# A helical minibinder against an archaeal SRPBCC domain

The surface covered here belongs to an SRPBCC domain-containing protein from Archaea. It is built from loops and stretches of helix, and mixes exposed aromatic side chains with many acidic ones. A 63-residue minibinder lies across it, making contact mainly through its first and third helices.

Target sequence: MESLKFEVKVVAPLGEVYEAWLDTDTIKKWFSPEAHIDPRLEGAYELFFDPKDHDHMSTKGCTITQFKPKELLGFSWKGPDQYAELMNEPTPSTQVKVDFREENGETRLSLEHTGWGEGEQWAEAREWHRSAWEDVLAQLKSFMSGK

Starting binder: RRRRRRYIELFRRLRRVFEEYDPEFAEVIDEFIDEIRAGLASDREMNDFYSLAWLYLLRVANR

Modelled complex:
Amino acid sequence: MESLKFEVKVVAPLGEVYEAWLDTDTIKKWFSPEAHIDPRLEGAYELFFDPKDHDHMSTKGCTITQFKPKELLGFSWKGPDQYAELMNEPTPSTQVKVDFREENGETRLSLEHTGWGEGEQWAEAREWHRSAWEDVLAQLKSFMSGK
Amino acid sequence: RRRRRRYIELFRRLRRVFEEYDPEFAEVIDEFIDEIRAGLASDREMNDFYSLAWLYLLRVANR
């Protein structure tokens, strides 16, 4: 099934936008309330939406799969619990890639989410994530511009 | 049925999280759980509401 693709301009310097995806104190201002991130290839990239239960509503177990400082960040992904059997078992099957490019002192960010299977359940999961990424990227833009 | 029980479990977890961010909405989730137990919610309604509630969480968790 086709990937999800997004391109947004963030009114902030490239280094700050890149760091907003990796710094746990910053990421909780726009993405998830908790995170555990080890910024290196094969390091942890774990987002937690339930502080009381890290085994649900989280990307626990996900890792950085592509890493080029200030250029590229890729990580494996887990879907929300209603899609867990589809997307997360036996291992997470989707991937997120974020490309960063400087543009007139600002940042152009391209996000691609790949690995969608076939069938109605996969289509529903993908459309949910389309809506989720639209909201999350809008929050990133707002956070970075209002700093 | 088994799908209804699964959604009740999912909604209970989601409402617990909402107690921190929007306790009035957590009450809305409780009311929907009651509808599910009464057999008044279709599979589509359960999926749609859970999906929308999750998107709402993404908005309020970052405020």
């Amino acid at each position: 099934m086709e990937s999800l693709k997004f391109e947004v301009k963030v009114v902030a310097p490239l280094g700050e936008v890149y760091e907003a995806w990796l710094d746990t104190d910053t990421i909780k201002k726009w993405f998830s309330p908790e995170a555990h991130i080890d910024p290196r290839l094969e390091g942890a990239y774990e987002l937690f939406f339930d502080p009381k239960d890290h085994d649900h509503m989280s990307t626990k177990g996900c890792t950085i799969t592509q890493f080029k400082p200030k250029e590229l960040l890729g990580f494996s992904w887990k879907g929300p619990d209603q899609y867990a059997e589809l997307m997360n078992e036996p291992t997470p099957s989707t991937q997120v890639k974020v490309d960063f490019r400087e543009e007139n002192g600002e940042t152009r960010l391209s996000l691609e989410h790949t690995g969608w299977g076939e069938g109605e359940q996969w289509a529903e999961a993908r459309e949910w994530h389309r809506s989720a990424w639209e909201d999350v990227l809008a929050q990133l833009k707002s956070f970075m511009s209002g700093k | 049925r088994r799908r209804r029980r699964r959604y009740i479990e999912l909604f209970r977890r989601l409402r617990r999280v909402f107690e921190e961010y929007d306790p009035e909405f957590a009450e809305v989730i409780d009311e929907f759980i009651d509808e599910i137990r009464a057999g008044l919610a279709s599979d589509r309604e359960m999926n749609d509401f859970y999906s929308l509630a999750w998107l709402y969480l993404l908005r309020v968790a970052n405020r």

All structures and effects described here are computed by structure prediction, and none is measured. Each mutant is built from and compared with the parent, the best design up to that point. Changes always refer to binder residues.

## R13W + Y50D + N62L

In helix 1, R13 forms salt bridges with target D53 and D81 and rests on H56 and M57. Y50, in helix 3, leans on target Q82, while N62, in the terminal loop, meets target K29, W30 and F31, hydrogen-bonding to the backbone of the last two. The modelled interface deteriorates sharply, and no reliable placement emerges. Trading a positive charge for a negative one near an acidic surface may contribute, but the three effects cannot be separated.

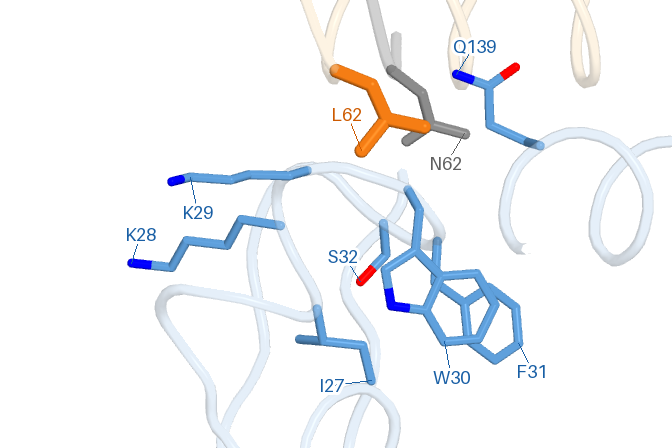
N62L beside target K29, W30 and F31, with the old side chain gray, the new one orange and target residues blue. Dashes in these pictures mark polar contacts in a single prediction; the text counts only contacts that most of the models share.

## L10F

L10, in helix 1, lies against target D81 and Q82. The change is predicted to be neutral, so the parent stays. F10 touches only D81. Binder Y7 and Y50 gain contacts with target Q82 and D81 respectively, while R6 and R13 lose some of theirs, suggesting an even exchange.

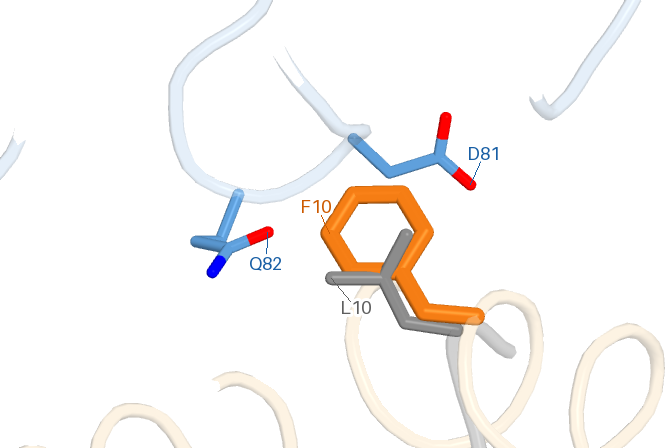
L10F beside target D81 and Q82.

## R13H + L55I + R59T

Alongside R13, with its two salt bridges, this mutant alters two helix 3 residues: L55, seated on target W128, S131 and A132, and R59, paired with target D135. It is a much poorer predicted binder. H13 keeps only target H56 and M57, I55 exchanges S131 for D135, and T59 merely grazes D135 and Q139. Lost charge pairing and two β-branched residues, which helices generally disfavor, are possible causes.

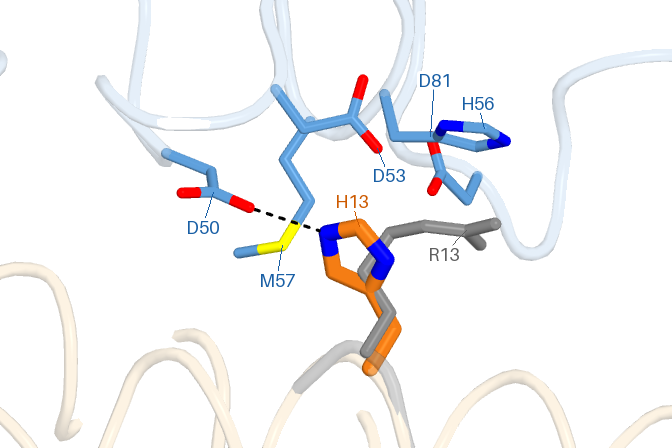
R13H among target D50, D53, H56, M57 and D81.

## Y21L + L55V + N62S

Y21, in helix 1, only brushes target P33, whereas L55 covers the target helix around W128 and N62 meets the W30 and F31 backbone. The mutant underperforms badly in silico. L21 has no lasting contact, V55 touches only target D135, and S62 retains one backbone hydrogen bond, to F31. Valine may be too short to reach leucine's seat, although its effect is not isolated.

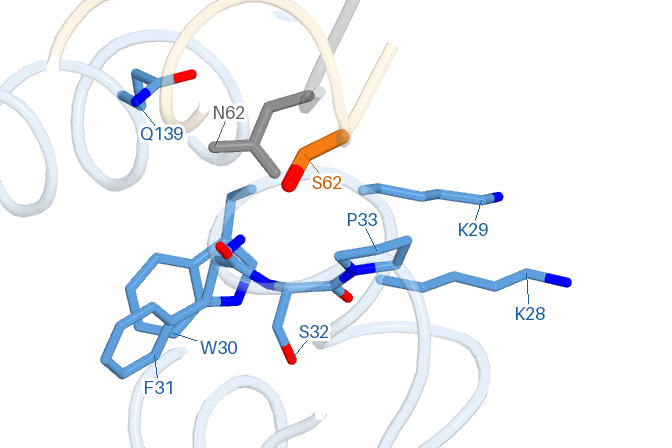
N62S beside target K29, W30 and F31.

## S51Q

S51, in helix 3, hydrogen-bonds to target Q82 and, through its backbone, to W128. With glutamine, the design is predicted to bind more weakly. Q51 keeps the backbone bond, leans on W128 and swaps Q82 for hydrogen bonds to target Y83 and E124. The added contacts do not explain the decline; perhaps this site suits a short side chain.

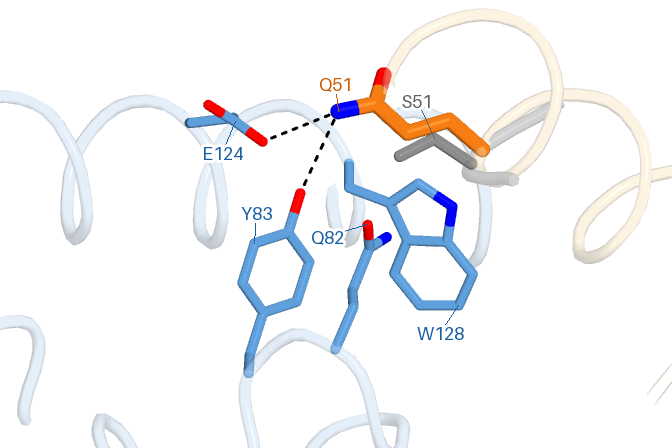
S51Q among target Q82, Y83, E124 and W128.

## S51Y + L55M + N62Y

S51 and L55 both contact target W128, and N62 lies along target K29 to F31. The modelled interface deteriorates greatly, and the binder shifts. Y51 occupies the target W128, S131 and A132 patch that L55 held, M55 scarcely reaches D135, and Y62 moves to target P33, P51 and the F49 backbone. Binder R13 and R16 each lose a salt bridge. Bulk at position 51 could be displacing the helix, though any of the changes may contribute.

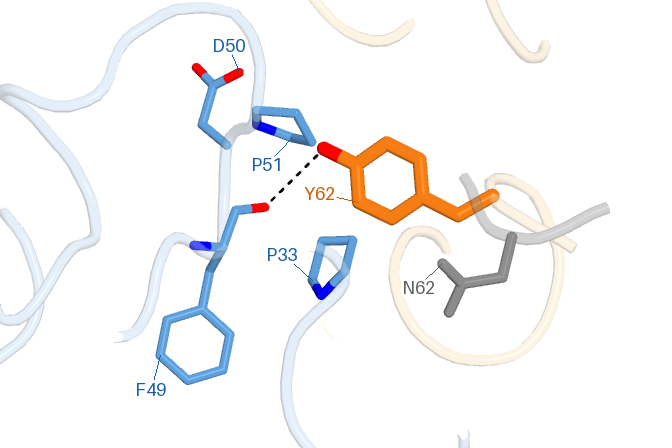
N62Y near target P33, F49 and P51, with the old binder laid onto the new pose.

## L58E

L58, in helix 3, sits against target F49 and A132, and its backbone hydrogen-bonds to Q139. Glutamate is predicted to be strongly deleterious. The model finds no dependable binding mode, probably because a carboxylate is costly to bury in a nonpolar site, especially near target D135.

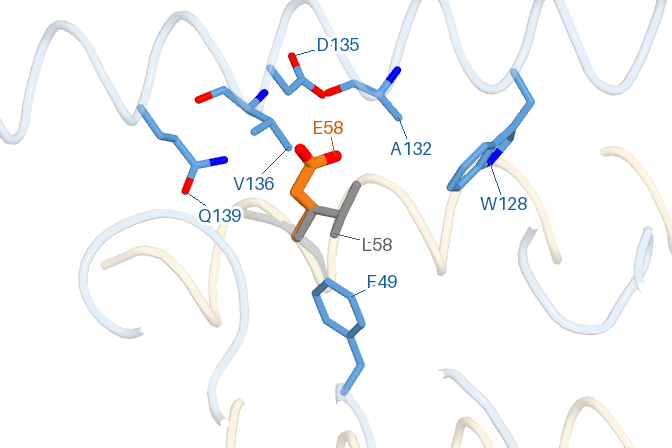
L58E near target F49, A132 and D135, with the mutant laid onto the parent's pose.

## R13I + S51E + L55S

R13 pairs with target D53 and D81, S51 bonds to target Q82, and L55 covers target W128 and A132. The resulting mutant is a far poorer predicted binder, with no trustworthy pose. Serine removes nonpolar surface and glutamate brings negative charge toward target E124. Either could be harmful, but neither is tested alone.

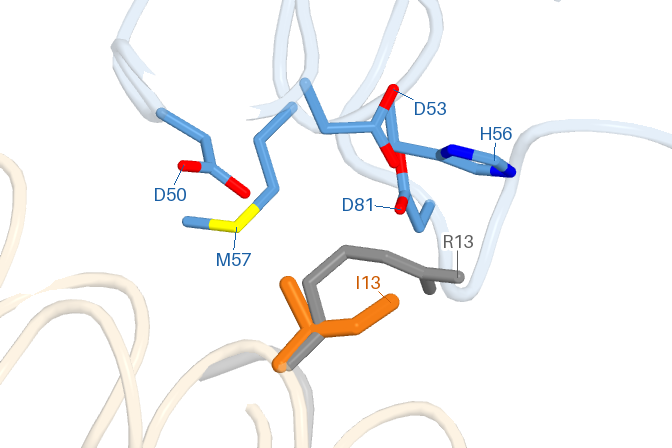
R13I near target D53, H56, M57 and D81, with the mutant laid onto the parent's pose.

## A61M

A61, at the end of helix 3, touches only target P33. The mutant outperforms the parent in silico, and A61M is carried forward. M61 keeps P33 and also reaches target F49, while binder R44 gains salt bridges with target E120 and E124. The long, flexible side chain probably extends the nonpolar contact that binder W54 and L58 already make with F49.

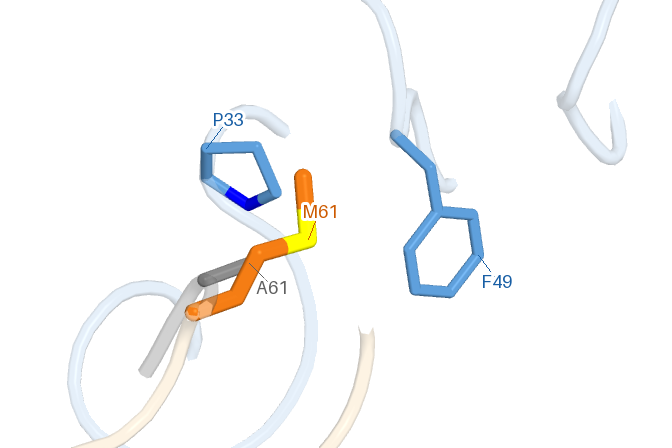
A61M beside target P33 and F49.

## R13T

R13 still bridges target D53 and D81 and lies over H56 and M57. Threonine leaves predicted binding essentially unchanged, and the A61M parent remains. T13 only skims target D50 and M57, while binder L14 picks up M57. The arginine's salt bridges appear dispensable, perhaps because water competes well for these charges.

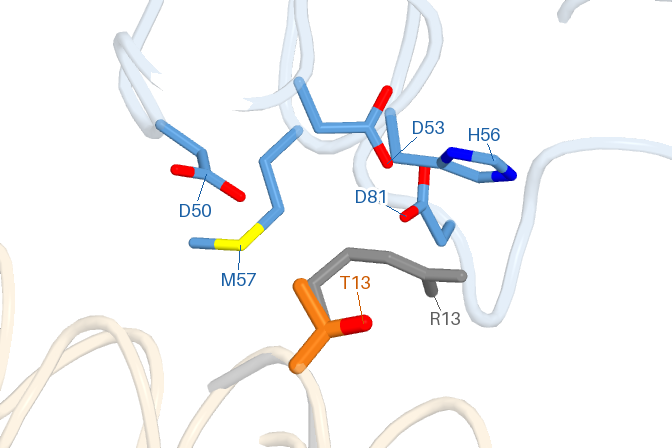
R13T among target D50, D53, H56, M57 and D81.

## V17H

V17, in helix 1, nestles against target D50 and M57. The histidine mutant is predicted to bind far more weakly, and cannot be placed with confidence. A larger, polar ring may not fit where the compact valine meets the methionine.

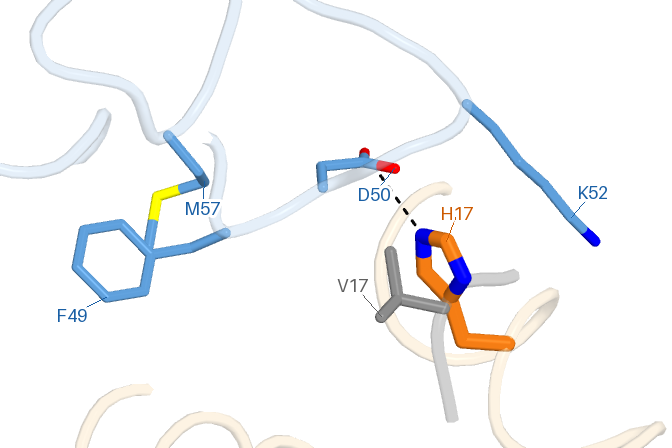
V17H near target F49, D50, K52 and M57.

## R13V

Here valine replaces the arginine that pairs with target D53 and D81 and covers H56 and M57. The effect is predicted to be neutral, and the change is not kept. V13 retains H56 and M57 without either salt bridge. Together with R13T, this suggests that losing R13's charge does not by itself explain the earlier declines, although those used a different parent.

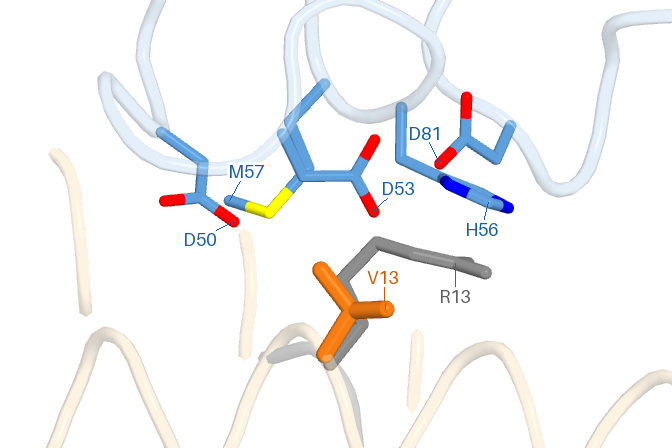
R13V among target D53, H56, M57 and D81.

## R6L + L10A + M61D

In helix 1, R6 hydrogen-bonds to the backbone of target D81 and Q82, and L10 rests on the same pair. M61 covers target P33 and F49. In silico, the mutant underperforms by a wide margin. L6 makes no persistent contact, A10 hardly reaches D81, and D61 keeps P33 but loses F49. Contacts thin at both ends of the interface, and a charge beside the nonpolar patch may add to the cost.

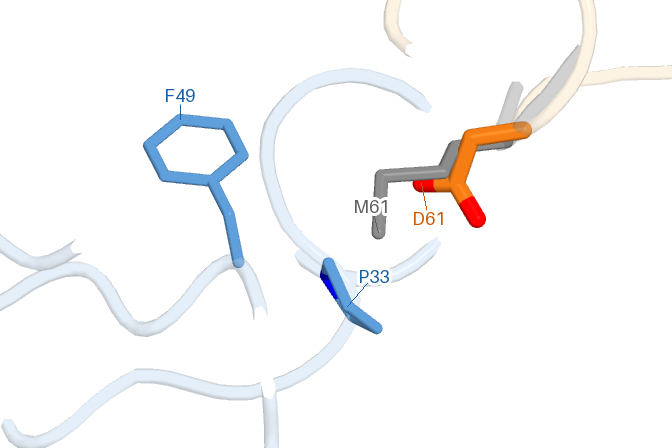
M61D beside target P33 and F49.

## N62F

In this parent, N62 hydrogen-bonds to the backbone of target W30 and F31 and also touches Q139. With phenylalanine the modelled interface improves, and the new parent carries A61M + N62F. F62 spreads across target K28, K29, W30, F31, S32 and Q139. Broad ring contact seems to outweigh the lost hydrogen bonds. Leucine, serine and tyrosine appeared here only alongside other changes, so their own effects remain unknown.

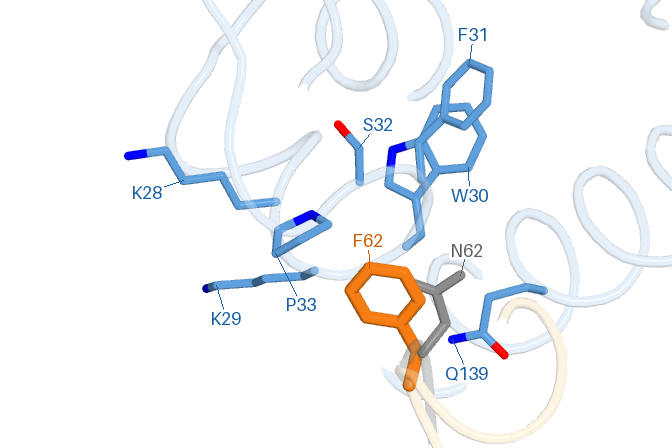
N62F against target K28 through S32 and Q139.

## R6K

In the current parent, R6 has no consistent target partner. The lysine mutant is neither a better nor a poorer predicted binder, and the parent is retained. K6 only grazes target Q82, as might be expected for an exchange of like charges at the rim.

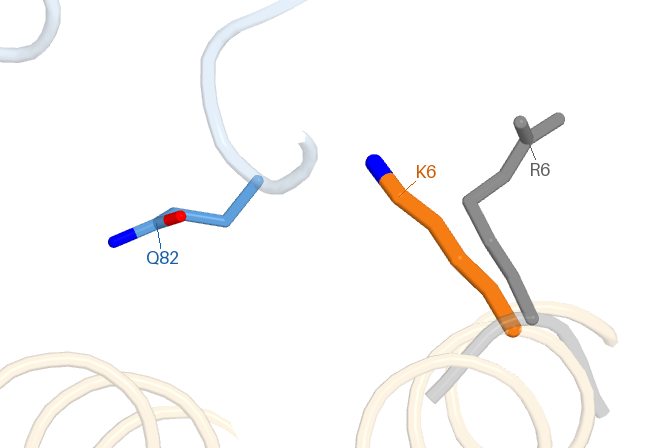
R6K near target Q82.

## R6K + L10F + N47H

R6 is unengaged, L10 lies on target D81 and Q82, and N47, in helix 3, lightly touches target Q82, Y83 and E124. The combination is predicted to be beneficial, and all three changes pass into the parent. K6 forms a salt bridge with target E85, F10 rests on D81, and H47 meets Q82 and Y83, hydrogen-bonding to the latter. Binder Y7 and Y50 also gain contacts on this loop, while R13 loses target D53 and M57.

R6K alone was neutral, as was L10F in the starting design. That makes N47H a plausible contributor, but it is never tested alone, and the changes may cooperate.

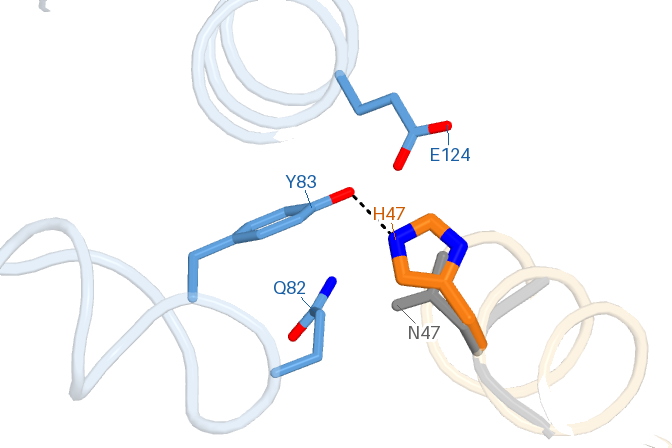
N47H beside target Q82, Y83 and E124.

## R16M + R44L + H47F

R16, in helix 1, pairs with target D50, and R44, in helix 3, with target E124. H47 contacts target Q82 and hydrogen-bonds to Y83. The modelled interface deteriorates markedly. M16 and L44 find no stable partners, and F47 lies on Y83 and E124 with no hydrogen bond. Removing three polar interactions together probably accounts for the loss, though their shares are unknown.

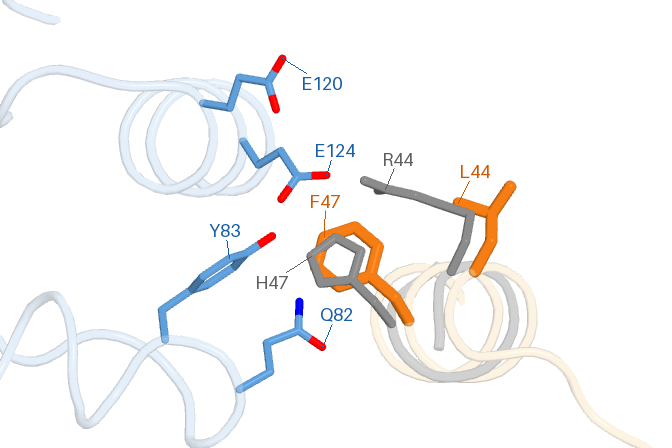
H47F and R44L near target Q82, Y83, E120 and E124.

## What this target wants from a binder

The best design carries R6K + L10F + N47H + A61M + N62F. It is a far better predicted binder than the starting design, with a confidently modelled interface.

Final binder: RRRRRKYIEFFRRLRRVFEEYDPEFAEVIDEFIDEIRAGLASDREMHDFYSLAWLYLLRVMFR

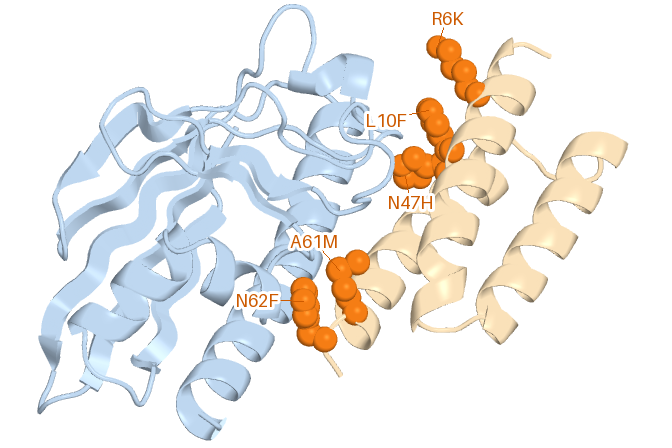
The final complex, with the target pale blue, the binder pale orange and side chains that differ from the start as orange spheres.

The predictions favor a nonpolar face on helix 3. Binder W54, never varied, contacts target F49, M57, P80 and W128, and L55 and L58 continue that face over A132. Methionine at binder position 61 extends it across target P33 and F49, and phenylalanine at 62 covers target K28 to S32. Small residues are favored at two sites: valine at 17 and serine at 51.

Around this core, the best model pairs binder K6, R16, R44 and R59 with target E85, D50, E124 and D135, respectively, while binder Y7, F10, H47 and Y50 gather around target D81 to Y83. The individual value of these contacts is less certain, and a salt bridge need not matter: binder position 13 accepts threonine or valine with little predicted effect.

The clearest changes to avoid are glutamate at binder position 58 and histidine at 17, followed by glutamine at 51. Combined changes also argue, less directly, against shortening L55, placing an acid at 61 or stripping several polar contacts from the rim at once.